# Fitting a nanobody to a Campylobacter MmcQ/YjbR protein

The binder covers a mostly helical surface on its target, a putative DNA-binding protein of the MmcQ/YjbR family from Campylobacter. Leucines lie there beside polar and charged side chains. All structures and changes in binding described here come from computation, not experiment.

Target sequence: MILEDILAHILTKYKVAPENIFVKHPGVSVFRHKISKKWFALLLSVKVEKIKYDDVDFDGTITLLNLKLPPGLIVLLTDNKTFLPAYHMNKRHWISINLDSPQINKGLVYDLIKQSFDLSLKEQEI

Starting nanobody: DVQLVESGGGLVQPGGSLRLSCAASESAKIVYSRAWYRQGPGEQRELVAVIFGSGHTFYADSVKGRFTISRDNAKNMVYLLMSNLRPEDTAVYYCNRLDSGPWGQGTQVTVSS

The predicted pose of the binder on its target:
């Protein structure tokens, strides 16, 4: 399952475990840099009705990976199917990846996680 | 660390084609993900194409169907094939690691009659 592979990748590559810091939302996981505590990824489930999603045949819940990326890259990636406008985050600086998309590719996701990790480490968002 | 060097720009007529090249200045490290940016007169630098280490490519709407980014891992080279060029494609083109590292001098592309 792609989710398990992503969790293992983040733990192995970056030595970061998910944190469930929201008492009222125990299913939301946050990934933070150890020293600065800046967030570089979030995992959450959301109902399709609460997001801009182009798959008209699906009316259920999807698993999102939110990543911080440069605004120009967010514009290029967003297709409202696999790459969605960020849920609950600043849409200029964050993107939501639909991990349940049939077009999802682990290699691409790993490349984007690296971009988010590095961007958040530099503390330069513009 | 790794300096990226752009080349292949020039003067071309509308409808013409050019291929830009992006070389690493050091052979010691492979740079897998690369992007092409451009900056026109009086404009901000904009991202036009990206190729990730996974091989996936993405393009700005303004160049989709006309530009193709590609990679040759053996030569540690990235290319931008530009076809059906228009005057609005006139810009200095830069290669970079998704805004992460020093900018090179760029290569001028001028599309004019």
């Amino acid at each position: 399952m792609i989710l398990e592979d992503i969790l293992a990748h983040i733990l192995t590559k970056y030595k970061v475990a998910p944190e469930n810091i929201f008492v009222k939302h125990p299913g939301v996981s946050v990934f933070r840099h150890k020293i600065s505590k800046k967030w570089f990824a979030l995992l959450l489930s959301v109902k399709v009705e609460k997001i801009k999603y182009d798959d008209v045949d699906f009316d259920g819940t999807i698993t999102l990976l939110n990543l911080k990326l440069p605004p120009g890259l967010i514009v290029l990636l967003t297709d409202n199917k696999t790459f969605l406008p960020a849920y609950h985050m600043n849409k200029r600086h964050w993107i939501s990846i639909n991990l349940d998309s049939p077009q999802i590719n682990k290699g691409l996701v790993y490349d984007l996680i690296k971009q988010s990790f590095d961007l958040s480490l530099k503390e330069q968002e513009i | 660390d790794v300096q990226l060097v752009e080349s292949g720009g020039g003067l071309v007529q509308p409808g013409g084609s050019l291929r830009l090249s992006c070389a690493a200045s050091e052979s010691a490290k492979i740079v897998y993900s690369r992007a092409w940016y451009r900056q026109g007169p009086g404009e901000q630098r904009e991202l036009v194409a990206v190729i990730f280490g996974s091989g996936h490519t993405f393009y700005a709407d303004s160049v989709k169907g006309r530009f193709t980014i590609s990679r040759d891992n053996a030569k540690n080279m990235v290319y931008l094939l530009m076809s059906n060029l228009r005057p609005e494609d006139t810009a200095v083109y830069y290669c970079n690691r998704l805004d992460s590292g020093p900018w090179g001098q760029g290569t001028q592309v001028t599309v004019s009659s």

Numbering is sequential along each chain and follows no antibody scheme. At the start, the binder's CDR2 loop touches the target through Phe52, Gly53, Ser54, His56 and Phe58, joined by framework Leu47 and CDR3 Leu98. Each design is made from, and compared with, the best so far, called the working design. Replacements carry forward only when they improve on it.

## Design 1

Are p.Phe52Trp, p.Ser54Arg and p.Tyr59Ser, all in CDR2, likely to strengthen binding?

Prediction: No, they probably weaken it greatly. Binder Phe52 ordinarily rests against target Leu73, Leu108, Asp111 and Leu112, while Ser54 hydrogen-bonds to Asp111 and Tyr59 grazes Leu76. The variant has no reliable bound arrangement. Larger side chains at 52 and 54 may crowd the interface, but their effects cannot be separated here.

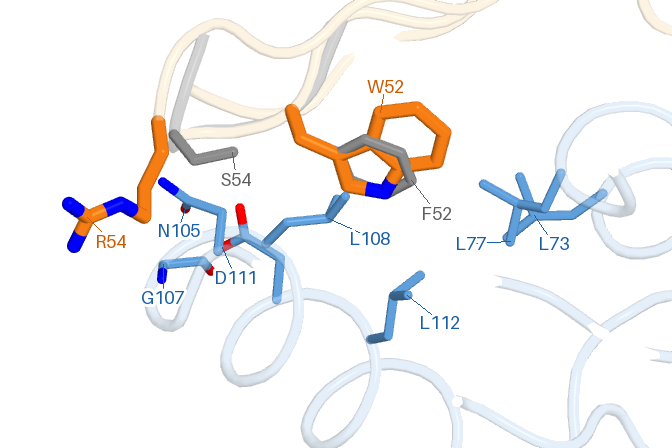
Replacements p.Phe52Trp and p.Ser54Arg on the earlier pose, with old side chains gray, new ones orange and target residues, including Leu73, Leu108 and Asp111, blue. Each close-up shows one of several predicted models, with close polar atoms joined by dashes; the text counts only contacts that most of the models share.

## Design 2

Are p.Phe52Tyr, p.Tyr59Ile and p.Asp99Met likely to hurt the interaction with the target?

Prediction: Yes, they likely hurt it badly, and the binder's placement becomes uncertain. Binder Tyr59 makes only glancing contact, as does CDR3 Asp99 near target Pro70 and Lys122. Suspicion therefore falls on the closely packed Phe52, though this design cannot prove it.

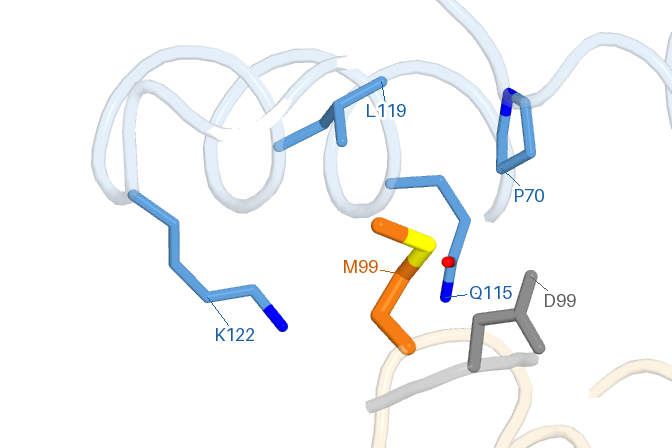
Replacement p.Asp99Met on the earlier pose, near target Pro70, Leu119 and Lys122.

## Design 3

True or false: with p.Phe58Trp and p.Tyr59Trp, the binder no longer binds as well as the working design.

Prediction: True, it is expected to bind far less well. Binder Phe58 lies on a hydrophobic patch of target Leu76, Leu77, Phe83 and Leu108. With both tryptophans, no dependable pose emerges. A double ring may be too large for that patch, although position 59 could also contribute.

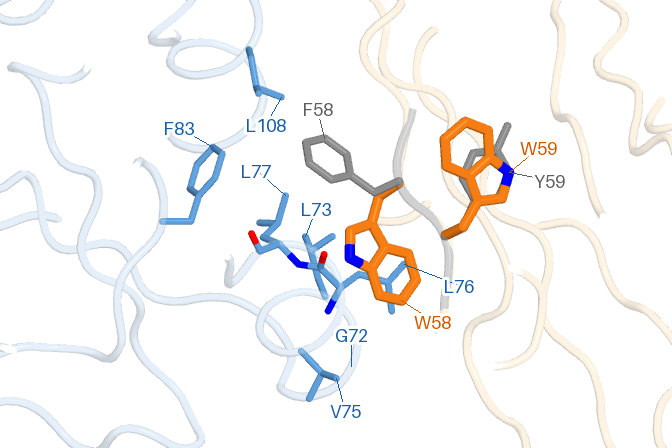
Replacements p.Phe58Trp and p.Tyr59Trp on the earlier pose, beside target Leu76, Leu77, Phe83 and Leu108.

## Design 4

Is p.Phe52Trp alone likely to strengthen binding?

Prediction: No, it probably weakens it sharply. The phenyl ring's packing among the target's leucines gives way to an unresolved interface. Tryptophan is also aromatic, so its size and shape are the likelier problem.

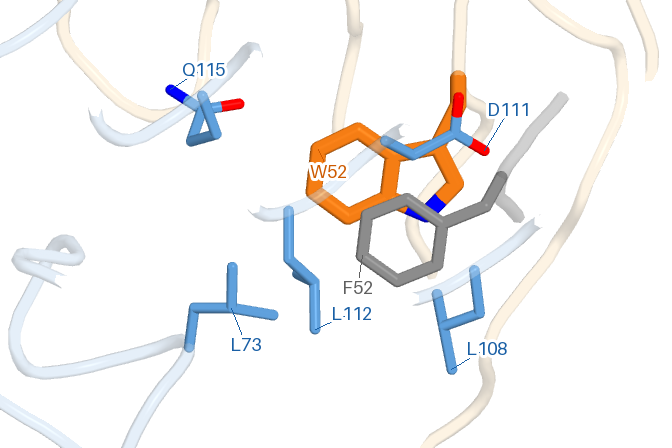
Replacement p.Phe52Trp with target Leu73, Leu108, Asp111, Leu112 and Gln115.

## Design 5

Is p.Phe52Tyr alone likely to hurt the interaction?

Prediction: Yes, it likely hurts it severely, leaving no trustworthy pose. Tyrosine adds only a hydroxyl, but that group needs room and a polar partner. The site around target Leu73, Leu108 and Leu112 apparently accommodates it poorly.

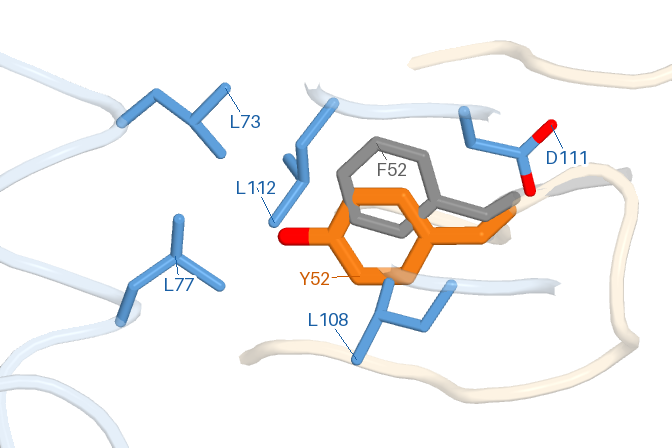
Replacement p.Phe52Tyr on the earlier pose, among target Leu73, Leu108, Asp111 and Leu112.

## Design 6

True or false: with p.Asp99Asn, the binder no longer binds as well as the working design.

Prediction: False; it should bind about as well. Binder Asp99 only brushes target Pro70 and Lys122, whereas Asn99 makes a backbone hydrogen bond to Lys122. The negative charge seems dispensable, and the new bond brings no clear gain. Asp99 stays.

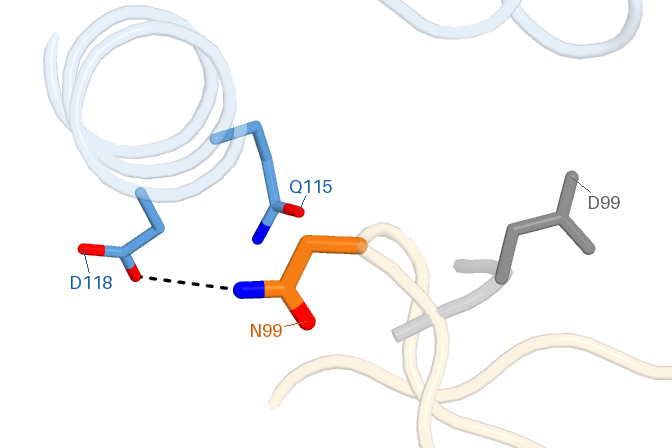
Replacement p.Asp99Asn near target Gln115 and Asp118, with the old binder laid onto the new pose.

## Design 7

Are p.Ser33Asp, p.Phe52Leu and p.Ser54Asn likely to strengthen binding?

Prediction: No, they probably weaken it greatly, and the binder finds no convincing position. Its Ser33, in CDR1, has no stable target contact to lose. The other replacements remove the ring against target Leu73 and the serine hydroxyl beside Asp111, making them the more plausible causes.

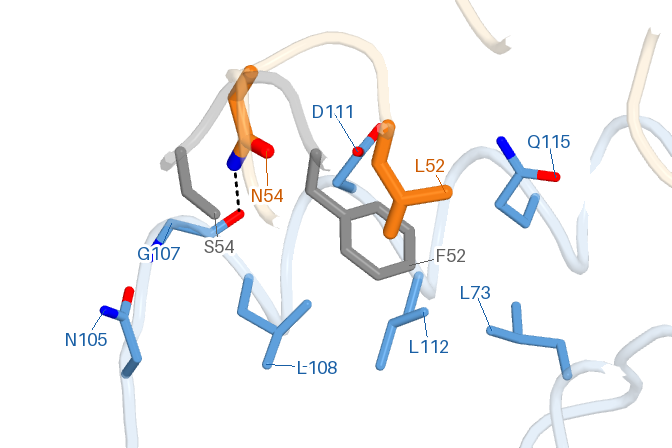
Replacements p.Phe52Leu and p.Ser54Asn with target Leu73, Gly107, Leu108 and Asp111.

## Design 8

Is p.Ser54Met likely to hurt the interaction?

Prediction: Yes, it likely hurts it badly. Binder Ser54 sits against target Gly107 and hydrogen-bonds to Asp111 through both backbone and side chain. Methionine is longer and lacks a hydroxyl, and its complex cannot be modelled reliably. This spot appears to suit a small hydrogen-bond donor.

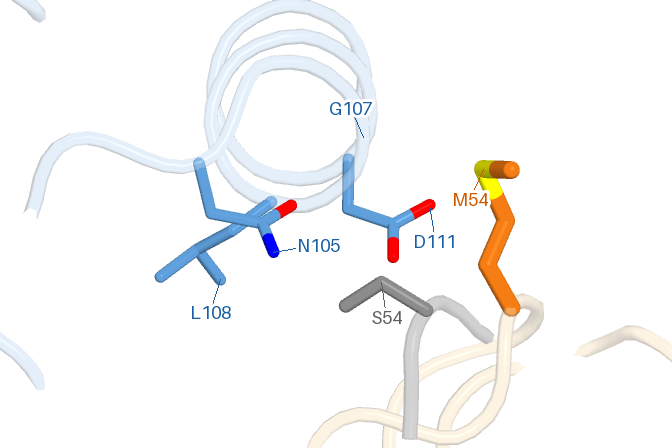
Replacement p.Ser54Met beside target Asn105, Gly107, Leu108 and Asp111.

## Design 9

True or false: with p.Gly53Pro and p.His56Tyr, the binder no longer binds as well as the working design.

Prediction: False; it is expected to bind better. Binder Pro53 trades glycine's backbone hydrogen bond to target Asp111 for packing against that residue. Tyr56 keeps histidine's contacts with target Asn105 and Leu108 and adds a hydrogen bond to Asn105. The backbone of binder Asp99 also bonds to target Lys122.

Proline may stiffen CDR2, and tyrosine may suit its partly polar surroundings, but neither is tested alone. Both enter the working design.

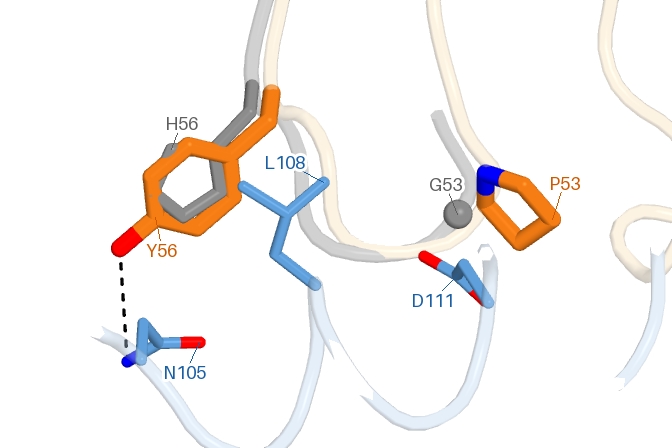
Replacements p.Gly53Pro and p.His56Tyr with target Asn105, Leu108 and Asp111.

## Design 10

Are p.Phe52Tyr and p.Tyr56Phe likely to strengthen binding?

Prediction: No, they probably weaken it greatly. Binder Tyr52 gains a hydrogen bond to target Gln115 but loses the packing on Leu73. Phe56 keeps its packing but cannot hydrogen-bond to target Asn105, and binder Phe58 loses touch with target Phe83. Since Tyr52 also fares poorly alone, the worth of the hydroxyl at 56 remains unknown.

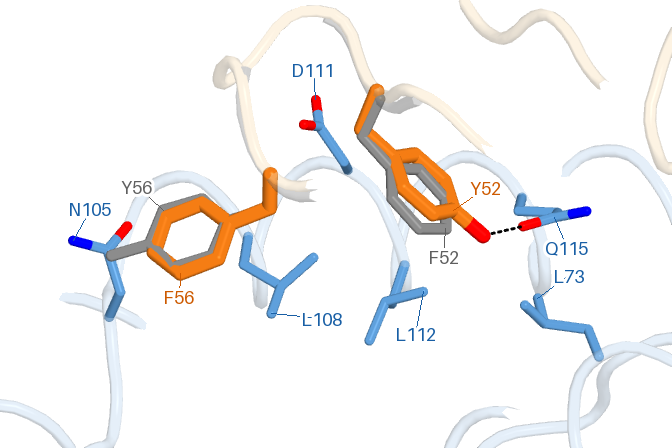
Replacements p.Phe52Tyr and p.Tyr56Phe with target Leu73, Asn105, Leu108 and Gln115.

## Design 11

Is p.Gly101Thr likely to hurt the interaction?

Prediction: No, the interaction probably stays about the same. Neither residue at this CDR3 position makes lasting contact with the target. Binder Phe58 loses its contact with target Phe83, at no evident cost. Gly101 is retained.

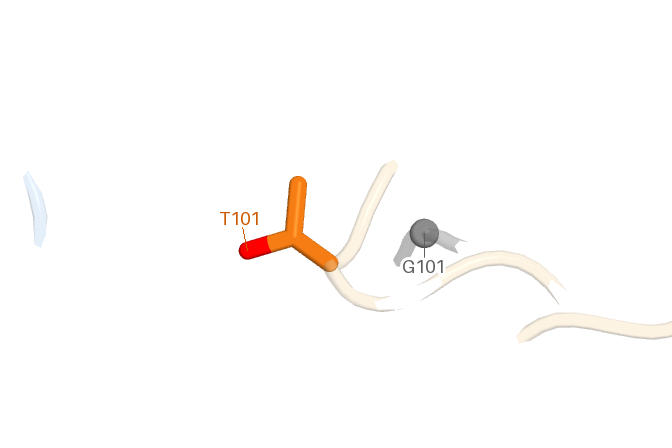
Replacement p.Gly101Thr, with no target residue close enough to draw.

## Design 12

True or false: with p.Phe52Leu, the binder no longer binds as well as the working design.

Prediction: True, it is expected to bind far less well, with no credible pose. Leucine is hydrophobic but smaller and branched, and may not span the space between target Leu73, Leu108 and Leu112. Together with the tryptophan and tyrosine results, this suggests a site that selects for phenylalanine's shape.

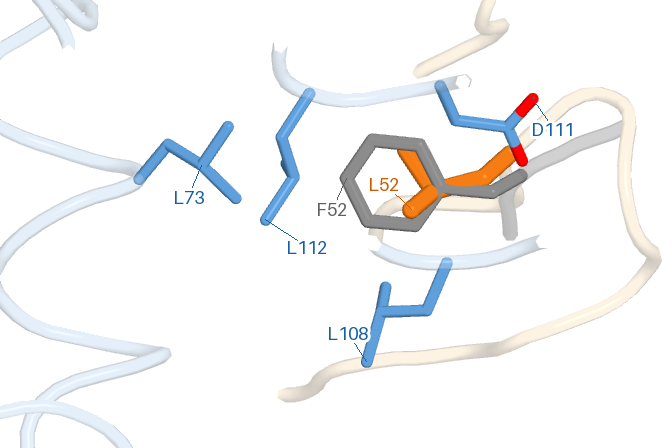
Replacement p.Phe52Leu among target Leu73, Leu108, Asp111 and Leu112.

## Design 13

Is p.Tyr59Trp alone likely to strengthen binding?

Prediction: No, it probably weakens it. Either ring merely skims target Leu76, so direct contacts explain little. Elsewhere, binder Leu47 gains contact with target Gly72, binder Asp99 loses its bond to target Lys122, and binder Arg97 approaches that similarly charged lysine. The cost may come from these indirect shifts.

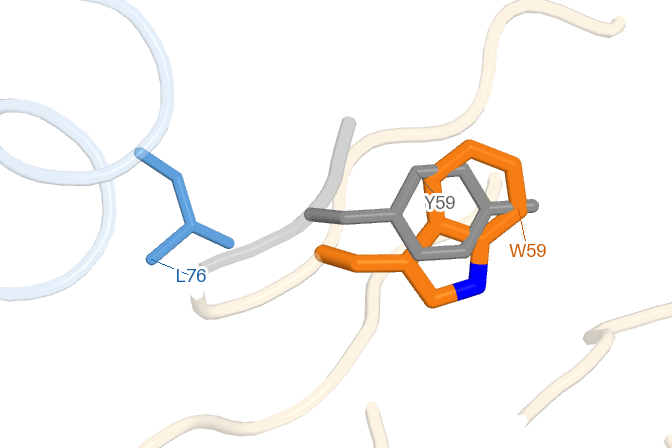
Replacement p.Tyr59Trp beside target Leu76.

## Design 14

Is p.Ser33Arg likely to hurt the interaction?

Prediction: Yes, it likely hurts it. Binder Ser33 now lightly touches target Gln115. Arginine packs against and hydrogen-bonds to Gln115 and forms a salt bridge with target Asp118, while the backbone of binder Leu98 also bonds to Gln115. However, the arginine lies close to the target's positive Lys114. Repulsion, or the cost of confining a long side chain, may outweigh the additions.

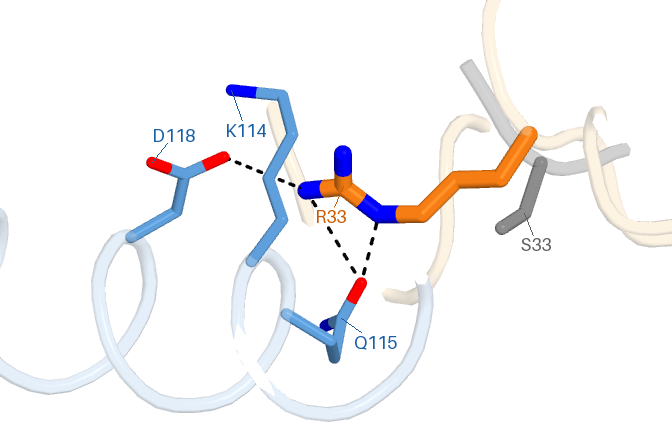
Replacement p.Ser33Arg with target Lys114, Gln115 and Asp118.

## Design 15

True or false: with p.Leu98Ile, the binder no longer binds as well as the working design.

Prediction: False; it should bind better. In the working design, binder Leu98 rests on target Leu73 and Gln115. Isoleucine keeps those contacts and also reaches Pro70. The two side chains are equal in size, so branching nearer the backbone probably gives a better fit. Ile98 is carried forward.

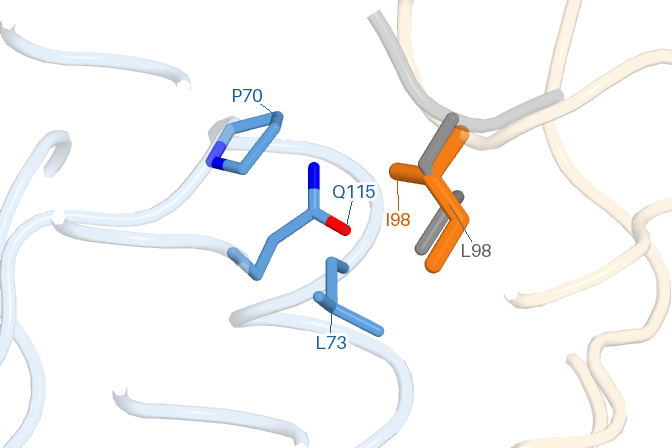
Replacement p.Leu98Ile with target Pro70, Leu73 and Gln115.

## Design 16

Are p.Phe52Gln, p.Pro53Arg and p.Ser54Tyr likely to strengthen binding?

Prediction: No, they probably weaken it drastically, and the bound geometry becomes unreliable. All three original residues contact target Asp111. Arginine could in principle pair with that acid, but this design also puts a polar group among the target's leucines and a bulky ring where serine meets target Gly107. The blame cannot be apportioned.

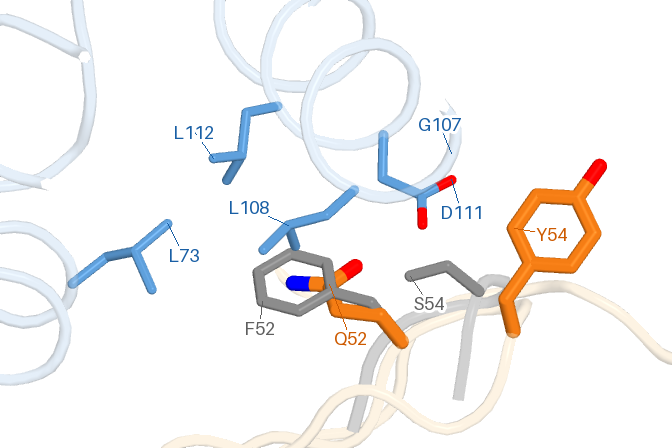
Replacements p.Phe52Gln and p.Ser54Tyr on the earlier pose, near target Leu73, Gly107, Leu108 and Asp111.

## Design 17

Are p.Ser54Thr and p.Ile98Phe likely to hurt the interaction?

Prediction: Yes, they likely hurt it severely, leaving the binder without a well-defined pose. Threonine keeps a hydroxyl, but its extra methyl may crowd target Gly107. Phenylalanine may be too large for isoleucine's place against target Pro70, Leu73 and Gln115. Either could be responsible.

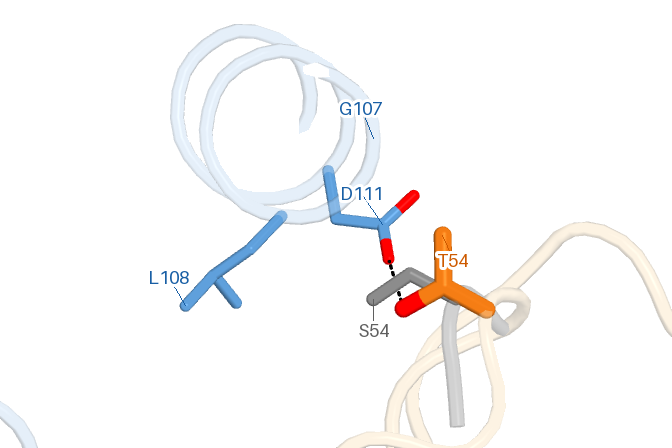
Replacement p.Ser54Thr beside target Gly107, Leu108 and Asp111.

## Design 18

True or false: with p.Val50Ile, p.Ile98Asn and p.Asp99Asn, the binder no longer binds as well as the working design.

Prediction: True, it is expected to bind far less well. In the binder's CDR2, Ile50 packs on target Leu73, which valine only grazes, and in CDR3, Ser100 gains a hydrogen bond to target Lys122. Neither new asparagine holds a steady contact, however. Because Asn99 alone is about neutral earlier, losing the hydrophobic packing of Ile98 is the likeliest cause.

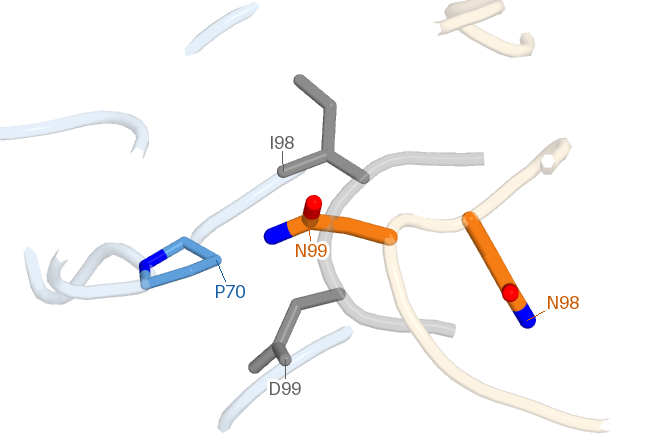
Replacements p.Ile98Asn and p.Asp99Asn near target Pro70, with the old binder laid onto the new pose.

## Design 19

Are p.Ala28Val, p.Tyr32Phe and p.Ser33Asp, all in CDR1, likely to strengthen binding?

Prediction: Yes, likely. Binder Asp33 turns serine's faint contact with target Gln115 into a hydrogen bond. Phe32 gives up tyrosine's packing on target Lys114, and position 28 has no steady contact either way. Binder Arg97 also comes near Lys114, a potentially unfavorable pairing. A short acid plausibly suits this area better than the arginine of design 14, but the gain belongs to the three replacements together. All are kept.

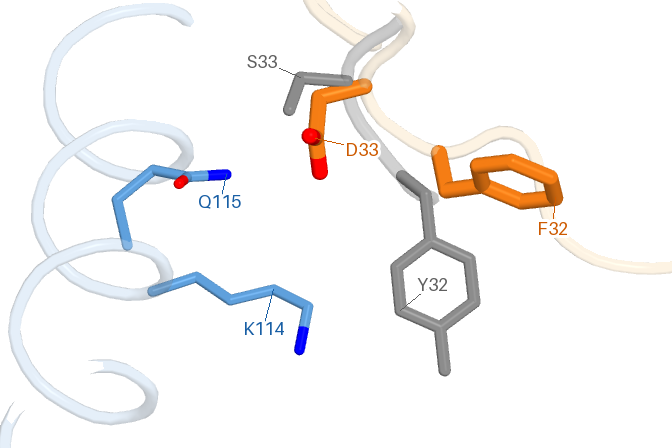
Replacements p.Ser33Asp and p.Tyr32Phe with target Lys114 and Gln115.

## The final design

Design 19 is the best overall and is predicted to bind far better than the starting nanobody, with a confidently modelled interface. It carries p.Ala28Val, p.Tyr32Phe, p.Ser33Asp, p.Gly53Pro, p.His56Tyr and p.Leu98Ile.

Final nanobody: DVQLVESGGGLVQPGGSLRLSCAASESVKIVFDRAWYRQGPGEQRELVAVIFPSGYTFYADSVKGRFTISRDNAKNMVYLLMSNLRPEDTAVYYCNRIDSGPWGQGTQVTVSS

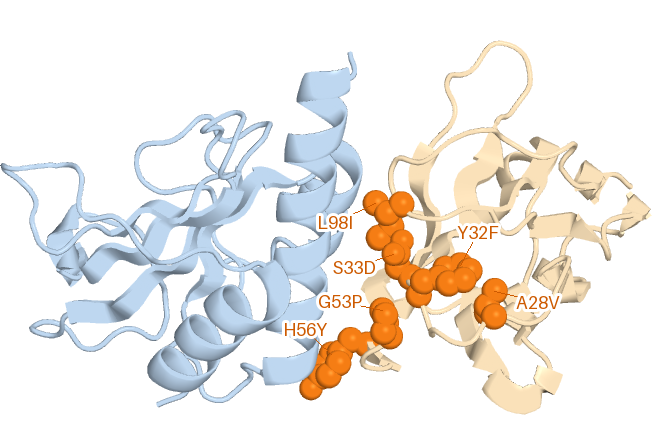
The whole final complex, with the target pale blue, the binder pale orange and side chains that differ from the start as orange spheres.

## What this target wants

The predictions favor closely fitted hydrophobic groups over the target's leucines. Binder Phe52 is the clearest case, since tryptophan, tyrosine and leucine each fare far worse. Phe58 and Leu47 extend this packing to target Leu76, though neither is tested alone. At binder position 98, isoleucine is preferred to leucine against target Leu73 and Gln115.

The polar residues appear to need equally careful fitting. The predictions favor keeping the binder's small Ser54 hydrogen-bonded to target Asp111, flanked by Pro53 and Tyr56, and placing Asp33 beside target Gln115 within the revised CDR1. The final model keeps the packing of Tyr56 but not its hydrogen bond to target Asn105, and Ile98 no longer reaches target Pro70, so neither contact should be considered essential. Binder positions 99 and 101 tolerate the mild replacements tried alone.

The predictions argue against replacing Phe52, enlarging Ser54, putting tryptophan at 59 or placing arginine at 33 near target Lys114. They also suggest, less directly, avoiding a polar side chain at 98. On this surface, a new hydrogen bond or salt bridge is not expected to make up for disturbed packing or a nearby like charge.